# Tuning an antibody Fv against a DUF2750 protein from Duncaniella

The target, a DUF2750 domain-containing protein (possibly just one domain of it): MKLTDKEISALLDKSAEVRYRYSIKRIADAYCLWTIISSDGSYCLIVGNGCQMLPIWPFKEYVEIYLCGKTVGFDVVSIDLNKFENEVINIICDNNFPISVFPVSDEDTGKIVDLDTFVKDLSVDLENYR

The starting Fv, heavy and light variable domains: VH: DVQLVESGGGLVQPGGSRKLSCSASGFTFSNYYMHWVRQAPEKGLEWVAYISPVLGTTYYADTVKGRFTISRDDPKNTLFLQMTSLRSEDTAMYYCVRSKRGRNSGQAYFWGQGTTLTVSS VL: DIVMTQATSSVPVTPGESVSISCRSSKSVDGPLLKNSLYWFLQRPGQSPQLLIYRASNRASGVPDRFSGSGSGTAFTLTISRLEAEDVGVYYCMQSYLFPYTFGAGTKLELK

In silico complex, binder last:
């Protein structure tokens, strides 16, 4: 699915809580989320509030906006929820990484949640789509 | 060996306050979700509160929301439950419980021995 | 709140027999990321609860293979084959799918 410039602009001005709720709904609907990996294939972390966090986004376009102007080489990847459950969850659990949902800049890292909160919120919305 | 040792119970007047403690050893406390679960005399189990690792996100049962505060001191491997405005229905054995999601979830749920709180005139 | 129902409060048992304990939830506790968020605990007389089964069907470390869990969604069963005297106590199911976490009322196994 591709987003219009109007859609993109409307969301970027919203609060972290609104972007979080939007992200949960869109990830549940698309059955995938987006993140970044380094050239060696490892998941990239961002830093906020003194801790390392796994960043996620509902759509590729928002990842590209976050990365705009950054000089570090990395790839934007989609993670379907089966891969999230079978692989990414274990990495998060082994390191207790918080999840940064829909960061827009170094100063606005979105809503920060633990894995259990994210999974429970997403599971509620997944039941709505069956 | 994994140990969770609760303390701070005893007799309290209705409307009073009490702080329960749970001392943890034998595992990396800061990696675990921590819970309080209670069991009224001759009754079943009731989940009370939980606190996440790292972010310290808390959730409470409706029956205690606004009166109880769960907290953790990771450097001291200690979990707390601050209770205020105590009622007779808060009388129970209070258990400290750890949990974790992921590949260790089969060994994650571990219960302490409990500490008894009695709220009575 | 998700209500967990254990319809049978007490089951008299004899060592060597097989017994099953049921648990029903008022909503499904199964989802893609929270598959069968259903746990079984045993509380022996005078002891704190211990984990037997996690995520409906997985035995916890150190739990004998005579304990097995089955079911999904809203209906779950704990089965004890070749029951031993030490297996008496109260069995609780718990869901961790949605807050607040909730327990069934318990099913007591006691020797005849």
């Amino acid at each position: 699915m591709k987003l219009t410039d109007k859609e993109i602009s409307a969301l970027l001005d919203k609060s972290a809580e609104v972007r979080y709720r939007y992200s949960i709904k869109r990830i549940a609907d698309a059955y995938c989320l987006w993140t970044i990996i380094s050239s060696d294939g490892s998941y990239c972390l961002i830093v906020g509030n003194g801790c390392q966090m796994l960043p996620i986004w509902p759509f590729k376009e928002y990842v590209e906006i976050y990365l705009c102007g950054k000089t570090v080489g990395f790839d934007v990847v989609s993670i379907d929820l089966n891969k999230f459950e079978n692989e990414v969850i274990n990495i998060i659990c082994d390191n207790n990484f918080p999840i940064s949902v829909f960061p827009v800049s170094d100063e606005d890292t979105g809503k920060i949640v633990d894995l259990d909160t994210f999974v429970k919120d997403l599971s509620v919305d997944l039941e709505n789509y069956r | 060996d994994v140990q969770l040792v609760e303390s701070g119970g005893g007799l309290v007047q209705p409307g009073g306050s009490r702080k329960l403690s749970c001392s943890a050893s034998g595992f990396t406390f800061s990696n675990y979700y921590m819970h309080w679960v209670r069991q009224a005399p001759e009754k079943g189990l009731e989940w009370v509160a939980y606190i996440s690792p790292v972010l310290g996100t808390t959730y409470y049962a409706d029956t205690v929301k606004g009166r109880f505060t769960i907290s953790r001191d990771d450097p001291k491997n200690t979990l707390f439950l601050q209770m205020t405005s105590l009622r007779s229905e808060d009388t129970a054995m209070y258990y400290c419980v750890r949990s974790k999601r992921g590949r260790n979830s089969g060994q994650a749920y571990f219960w302490g021995q409990g500490t008894t709180l009695t709220v009575s005139s | 709140d998700i209500v967990m129902t254990q319809a049978t409060s007490s089951v008299p048992v004899t060592p060597g027999e097989s017994v099953s304990i049921s648990c029903r939830s008022s909503k499904s506790v199964d989802g893609p990321l929270l598959k069968n968020s259903l746990y079984w605990f045993l509380q022996r007389p005078g002891q704190s609860p211990q984990l037997l089964i996690y995520r409906a069907s997985n035995r916890a470390s150190g739990v004998p293979d005579r304990f097995s869990g089955s079911g999904s969604g809203t209906a779950f069963t704990l089965t004890i084959s070749r029951l031993e005297a030490e297996d008496v106590g109260v069995y609780y199911c718990m869901q961790s799918y949605l807050f607040p976490y909730t327990f069934g009322a318990g099913t007591k196994l006691e020797l005849k």

Numbering runs sequentially along each chain rather than following an antibody scheme, and binder residues are marked heavy or light. All structures and effects here come from a structural model: they are plausible predictions that nobody has measured.

The site centres on a target helix carrying D116, V119, K120, L122, S123, L126 and E127. The heavy chain covers the start of this helix, D114 in the loop before it, and a neighbouring stretch from N90 to P98. The light chain lies further along the helix and reaches across to the target's E85. Each mutant is built on, and compared with, the best design so far, which I call the incumbent.

## Hydrophobic contacts in CDR-L1 and CDR-H2

Light P32M, in CDR-L1, leaves computed binding about where it was. The proline rests against the target's L126, and methionine keeps that contact while also reaching the target's Y31. The extra reach may be offset by trading a rigid ring for a flexible chain. The proline stays.

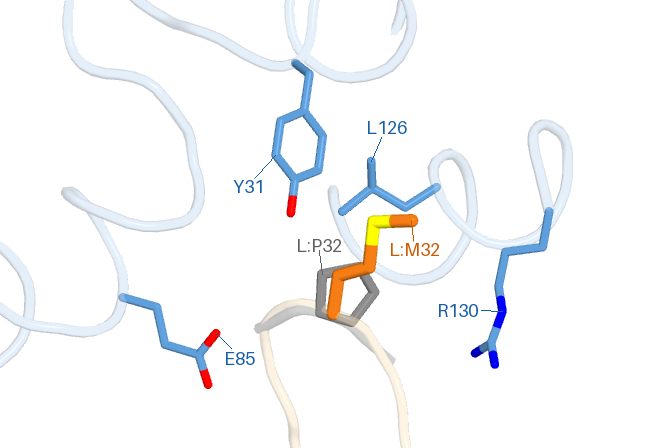
Light P32M near the target's Y31, E85, L126 and R130, with the old side chain in gray, the new one in orange and target residues in blue. Only one of the repeated predictions is pictured each time, with dashes for its possible hydrogen bonds; only those that persist from model to model count as bonds in the text.

Heavy L55F, in CDR-H2, is predicted to bind far worse. Leucine nestles against the target's P98, I112, V113 and D114, whereas the phenylalanine mutant cannot be placed reliably. Both side chains are hydrophobic, so the likely problem is shape: a broad, flat ring may not fit where a branched leucine does. The mutation is dropped.

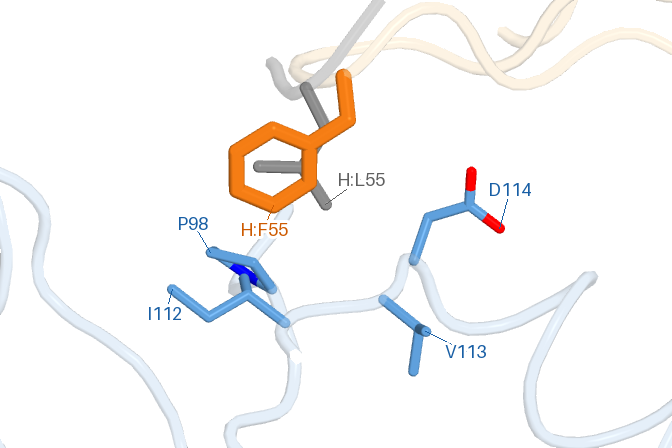
Heavy L55F with the target's P98, I112, V113 and D114.

With light L33Y, in CDR-L1, computed binding goes down. The leucine lies against the target's E85, L122 and L126. The model finds no dependable arrangement for the mutant, so there are no new contacts to inspect. My guess is that tyrosine pushes its polar hydroxyl into a largely greasy spot. Leucine is kept.

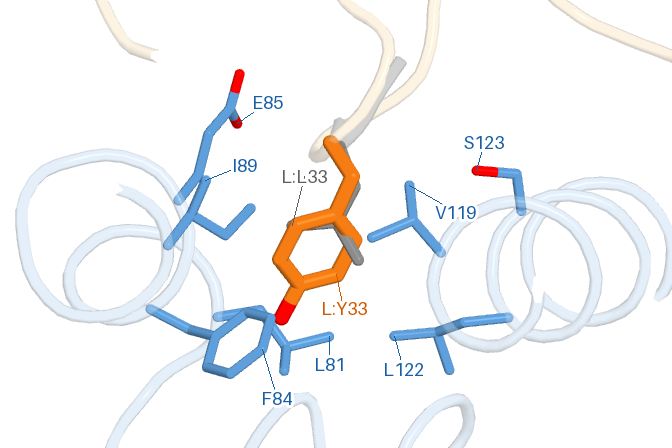
Light L33Y among the target's L81, F84, E85, I89, V119, L122 and S123.

## Around the target's D116 and K120

Light L34E is predicted to bind better. This CDR-L1 leucine touches the target's V119, K120 and S123. Glutamate gives up S123, still leans on V119 and forms a salt bridge with K120, while light Y97 gains a backbone hydrogen bond to the same lysine. Pairing that positive charge probably does more than covering it with a nonpolar group. This mutant becomes the incumbent.

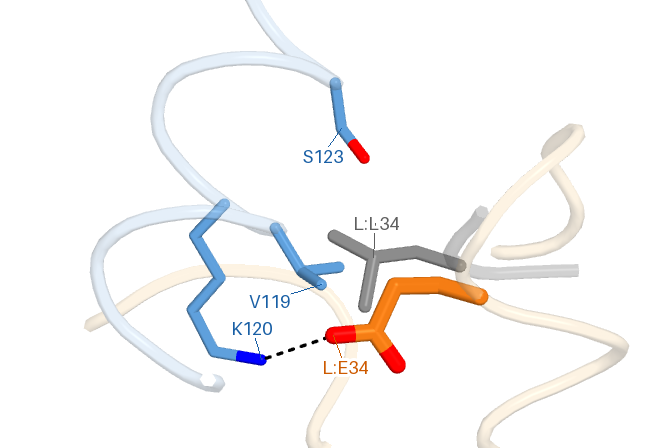
Light L34E beside the target's V119, K120 and S123.

For heavy R101L, in CDR-H3, the predicted effect is positive. Arginine contacts the target's C93 and L115 and forms a salt bridge with D116, but it also sits close to the like-charged K120. Leucine simply packs against L115 and D116.

The surroundings shift too. Light L33 moves from the target's E85 toward L81 and F84, light Y101 gains a hydrogen bond to D116, and heavy N31 and light Y97 lose backbone hydrogen bonds to N96 and K120, respectively. I infer that relieving the repulsion and improving the packing outweigh the lost salt bridge. The mutation is carried forward alongside light L34E.

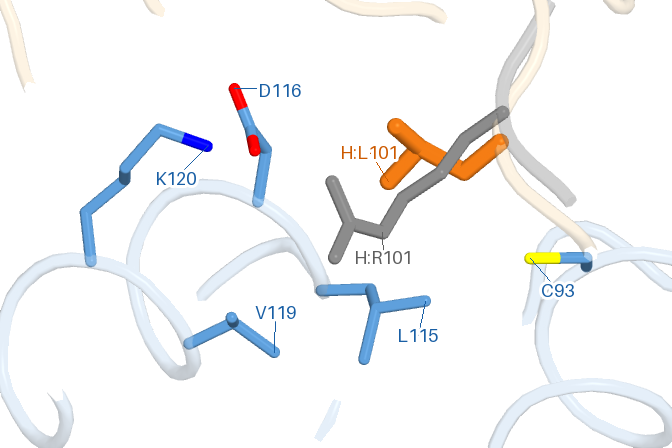
Heavy R101L with the target's C93, L115, D116, V119 and K120.

## CDR-H3 and the light-chain loops

Heavy R103K makes no real difference to computed binding. In the incumbent, this CDR-H3 arginine hydrogen-bonds to the target's N90 through its backbone. Lysine only grazes N86 and N90, while heavy N31 recovers its backbone bond to the target's N96. The charge is preserved, and the small changes may cancel. Arginine remains.

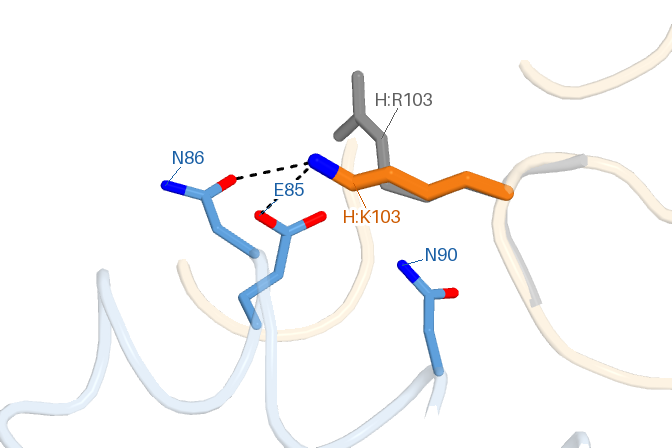
Heavy R103K near the target's E85, N86 and N90.

Computed binding goes down sharply with light Y97D, in CDR-L3. Tyrosine hydrogen-bonds to the target's E127, but the much shorter aspartate merely brushes K120. It probably lacks the reach, and a carboxylate is in any case a poor hydrogen-bond donor for a glutamate. A nearby lysine does not guarantee that a new acid will find a partner. The incumbent stands.

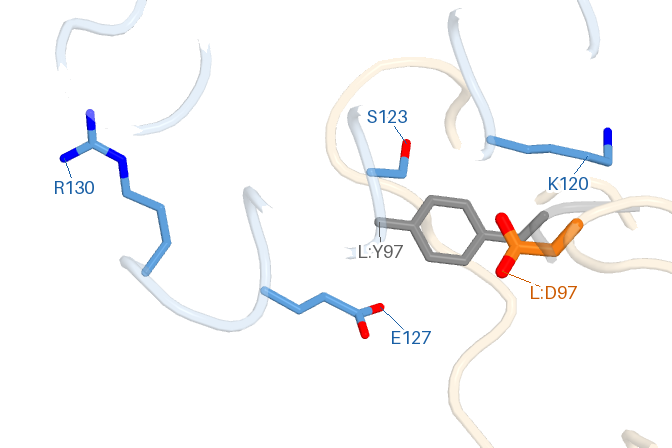
Light Y97D with the target's K120, S123, E127 and R130.

The predicted effect of heavy G102D, in CDR-H3, is roughly neutral. Glycine hardly meets the target's N90 and C93. Aspartate lands near the like-charged D94, which should be unfavourable, but heavy N31 regains its backbone bond to N96 and heavy R103 settles against the target's I89. Those gains may cover the cost. The mutation is not adopted.

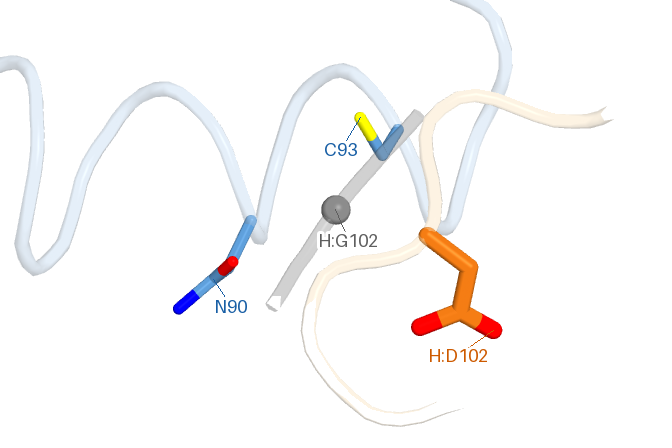
Heavy G102D next to the target's N90 and C93.

Light L33F is predicted to bind about as well as the incumbent. The leucine now touches the target's L81, F84, V119, L122 and L126, and phenylalanine keeps all of these and adds I89. Light K27 gains a salt bridge with E127, but light P32, E34 and K35 lose their packing on the target's Y31, V119 and E85, respectively.

An aromatic ring therefore seems acceptable here. That points to the hydroxyl as tyrosine's problem, although tyrosine was tried on an earlier incumbent. With no net gain, leucine stays.

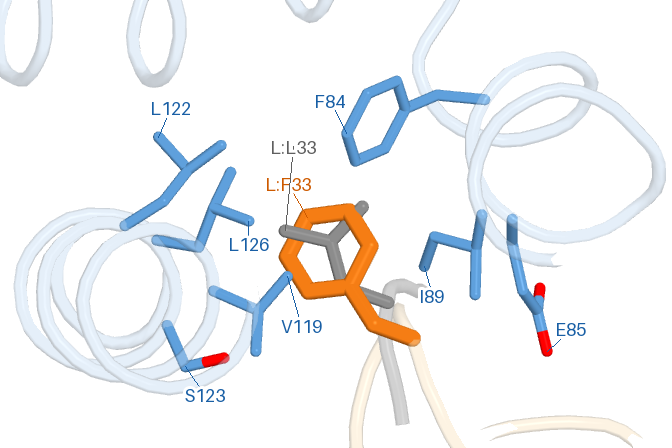
Light L33F among the target's F84, E85, I89, V119, L122, S123 and L126.

Heavy S99T and light S28L go in together, and computed binding goes up. Neither serine nor threonine at heavy 99, in CDR-H3, makes a lasting contact with the target. Light S28, in CDR-L1, has none either, but leucine there lies against the target's R130, and light Y97 gains a hydrogen bond to that arginine.

Arginine's long side chain offers a surface for nonpolar packing, so the leucine is the more visible explanation. However, threonine could be helping to shape CDR-H3, and neither mutation is tested alone. Both join the incumbent.

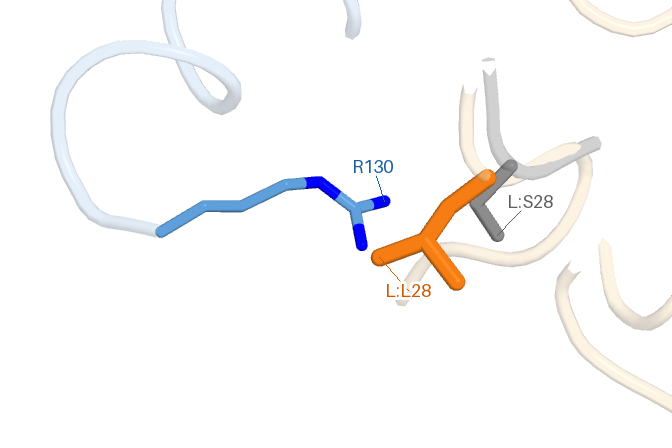
Light S28L beside the target's R130.

## Side-chain size across the heavy and light loops

Light F99S, in CDR-L3, is predicted to bind worse. Phenylalanine lies against the target's K120, while serine makes only glancing contact with D116 and K120. The losses spread: heavy Y50 no longer packs on D116, and light Y101 loses its hydrogen bond to D116 and its packing on K120. The ring likely supports a whole aromatic cluster, and it is retained.

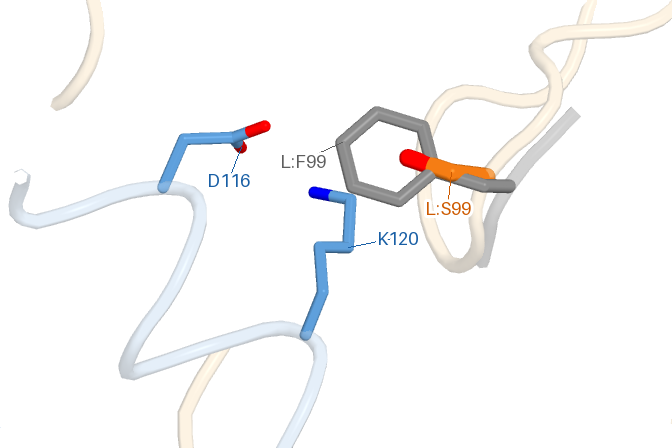
Light F99S with the target's D116 and K120.

With heavy K100H, in CDR-H3, computed binding holds steady. Lysine only skims the target's C93 and N96. Histidine packs on C93 and hydrogen-bonds to its backbone and to N96, but heavy Y33 loses its bond to the backbone of D116. This looks like an even trade, and the incumbent is unchanged.

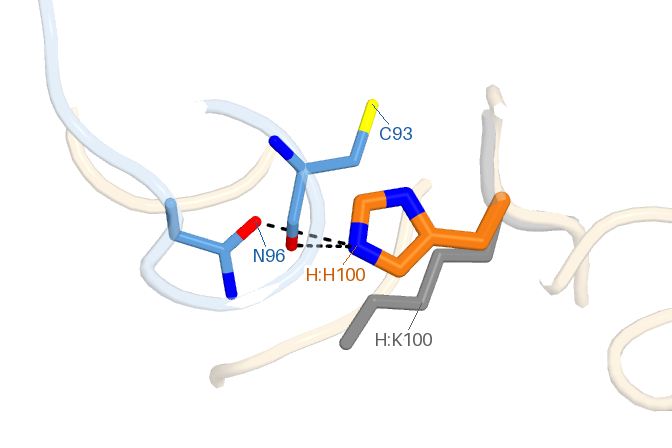
Heavy K100H near the target's C93 and N96.

For heavy G102A, the predicted effect is negative. Glycine's faint contact with the target's N90 and C93 shrinks to C93 alone. Elsewhere, heavy N31, Y33 and R103 lose hydrogen bonds to the target's N96, D116 and N90, respectively, which suggests a shift in how the heavy chain sits. Simple crowding is an unconvincing cause, since the larger aspartate was tolerated on an earlier incumbent, and the contacts do not explain the difference. Glycine stays.

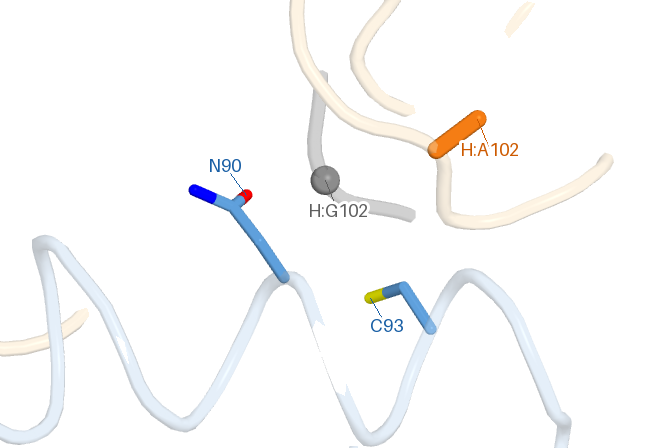
Heavy G102A next to the target's N90 and C93.

Heavy S52K, in CDR-H2, sends computed binding down steeply. Serine sits snugly against the target's D114 and hydrogen-bonds to it, whereas the lysine mutant has no trustworthy modelled placement. Lysine complements aspartate in charge, but is probably far too long for a gap that serine already bridges. The mutation is discarded.

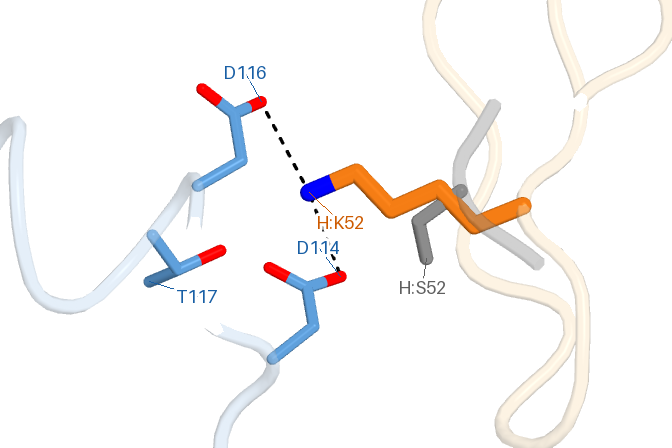
Heavy S52K with the target's D114, D116 and T117.

Light D30Q plus light L33V, both in CDR-L1, gives a mutant predicted to bind worse. Light 30 keeps its backbone hydrogen bond to the target's R130. At light 33, valine still touches L81 and V119 but no longer reaches L122 or L126, while light Y97 picks up contact with S123. An underfilled hydrophobic patch is a plausible cause, though removing a negative charge near R130 could also matter. The pair cannot be separated, and neither is kept.

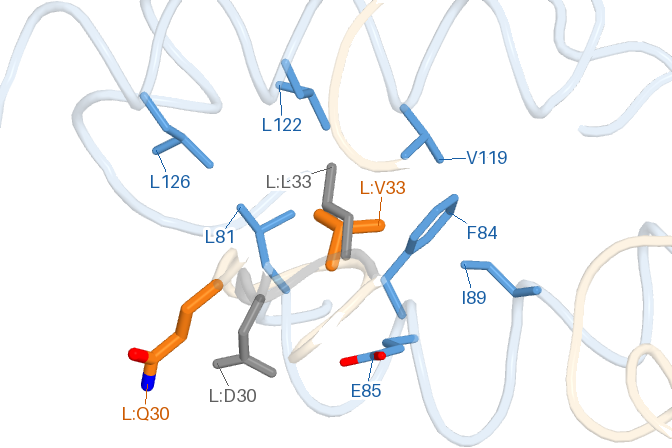
Light L33V and light D30Q, with the target's L81, F84, E85, I89, V119, L122 and L126.

## The whole interface

The best design overall carries light L34E, light S28L, heavy R101L and heavy S99T. It is predicted to bind far better than the starting Fv, and its interface is modelled with confidence.

Its sequence: VH: DVQLVESGGGLVQPGGSRKLSCSASGFTFSNYYMHWVRQAPEKGLEWVAYISPVLGTTYYADTVKGRFTISRDDPKNTLFLQMTSLRSEDTAMYYCVRTKLGRNSGQAYFWGQGTTLTVSS VL: DIVMTQATSSVPVTPGESVSISCRSSKLVDGPLEKNSLYWFLQRPGQSPQLLIYRASNRASGVPDRFSGSGSGTAFTLTISRLEAEDVGVYYCMQSYLFPYTFGAGTKLELK

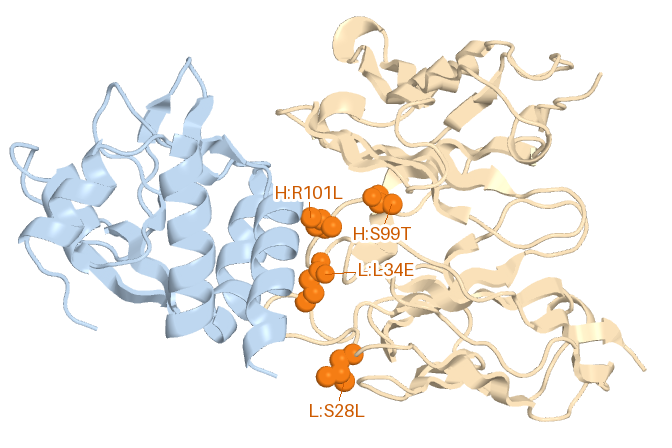
The final complex, with the target in pale blue, the binder in pale orange and the side chains that differ from the start as orange spheres.

The predictions favour a binder anchored on the target's D114, D116 and K120. D114 takes hydrogen bonds from the small hydroxyl residues heavy S52 and T57. D116 and K120 are held by aromatics: heavy Y33 and Y50, and light F99 and Y101. Beside them, the model prefers leucine at heavy 101 and glutamate at light 34, which pairs with K120 despite lying near D116.

The hydrophobic patches favour a matched fit: leucine at heavy 55 against the target's P98 and I112, and leucine or phenylalanine at light 33 against L81, V119, L122 and L126. At the end of the helix, tyrosine at light 97 serves the target's E127 and R130. Leucine at light 28 may add to this, though its benefit is only seen together with heavy S99T.

The predictions argue against a long side chain at heavy 52, a phenylalanine ring at heavy 55, arginine at heavy 101, alanine at heavy 102, tyrosine and possibly valine at light 33, and short polar replacements for the aromatics at light 97 and 99.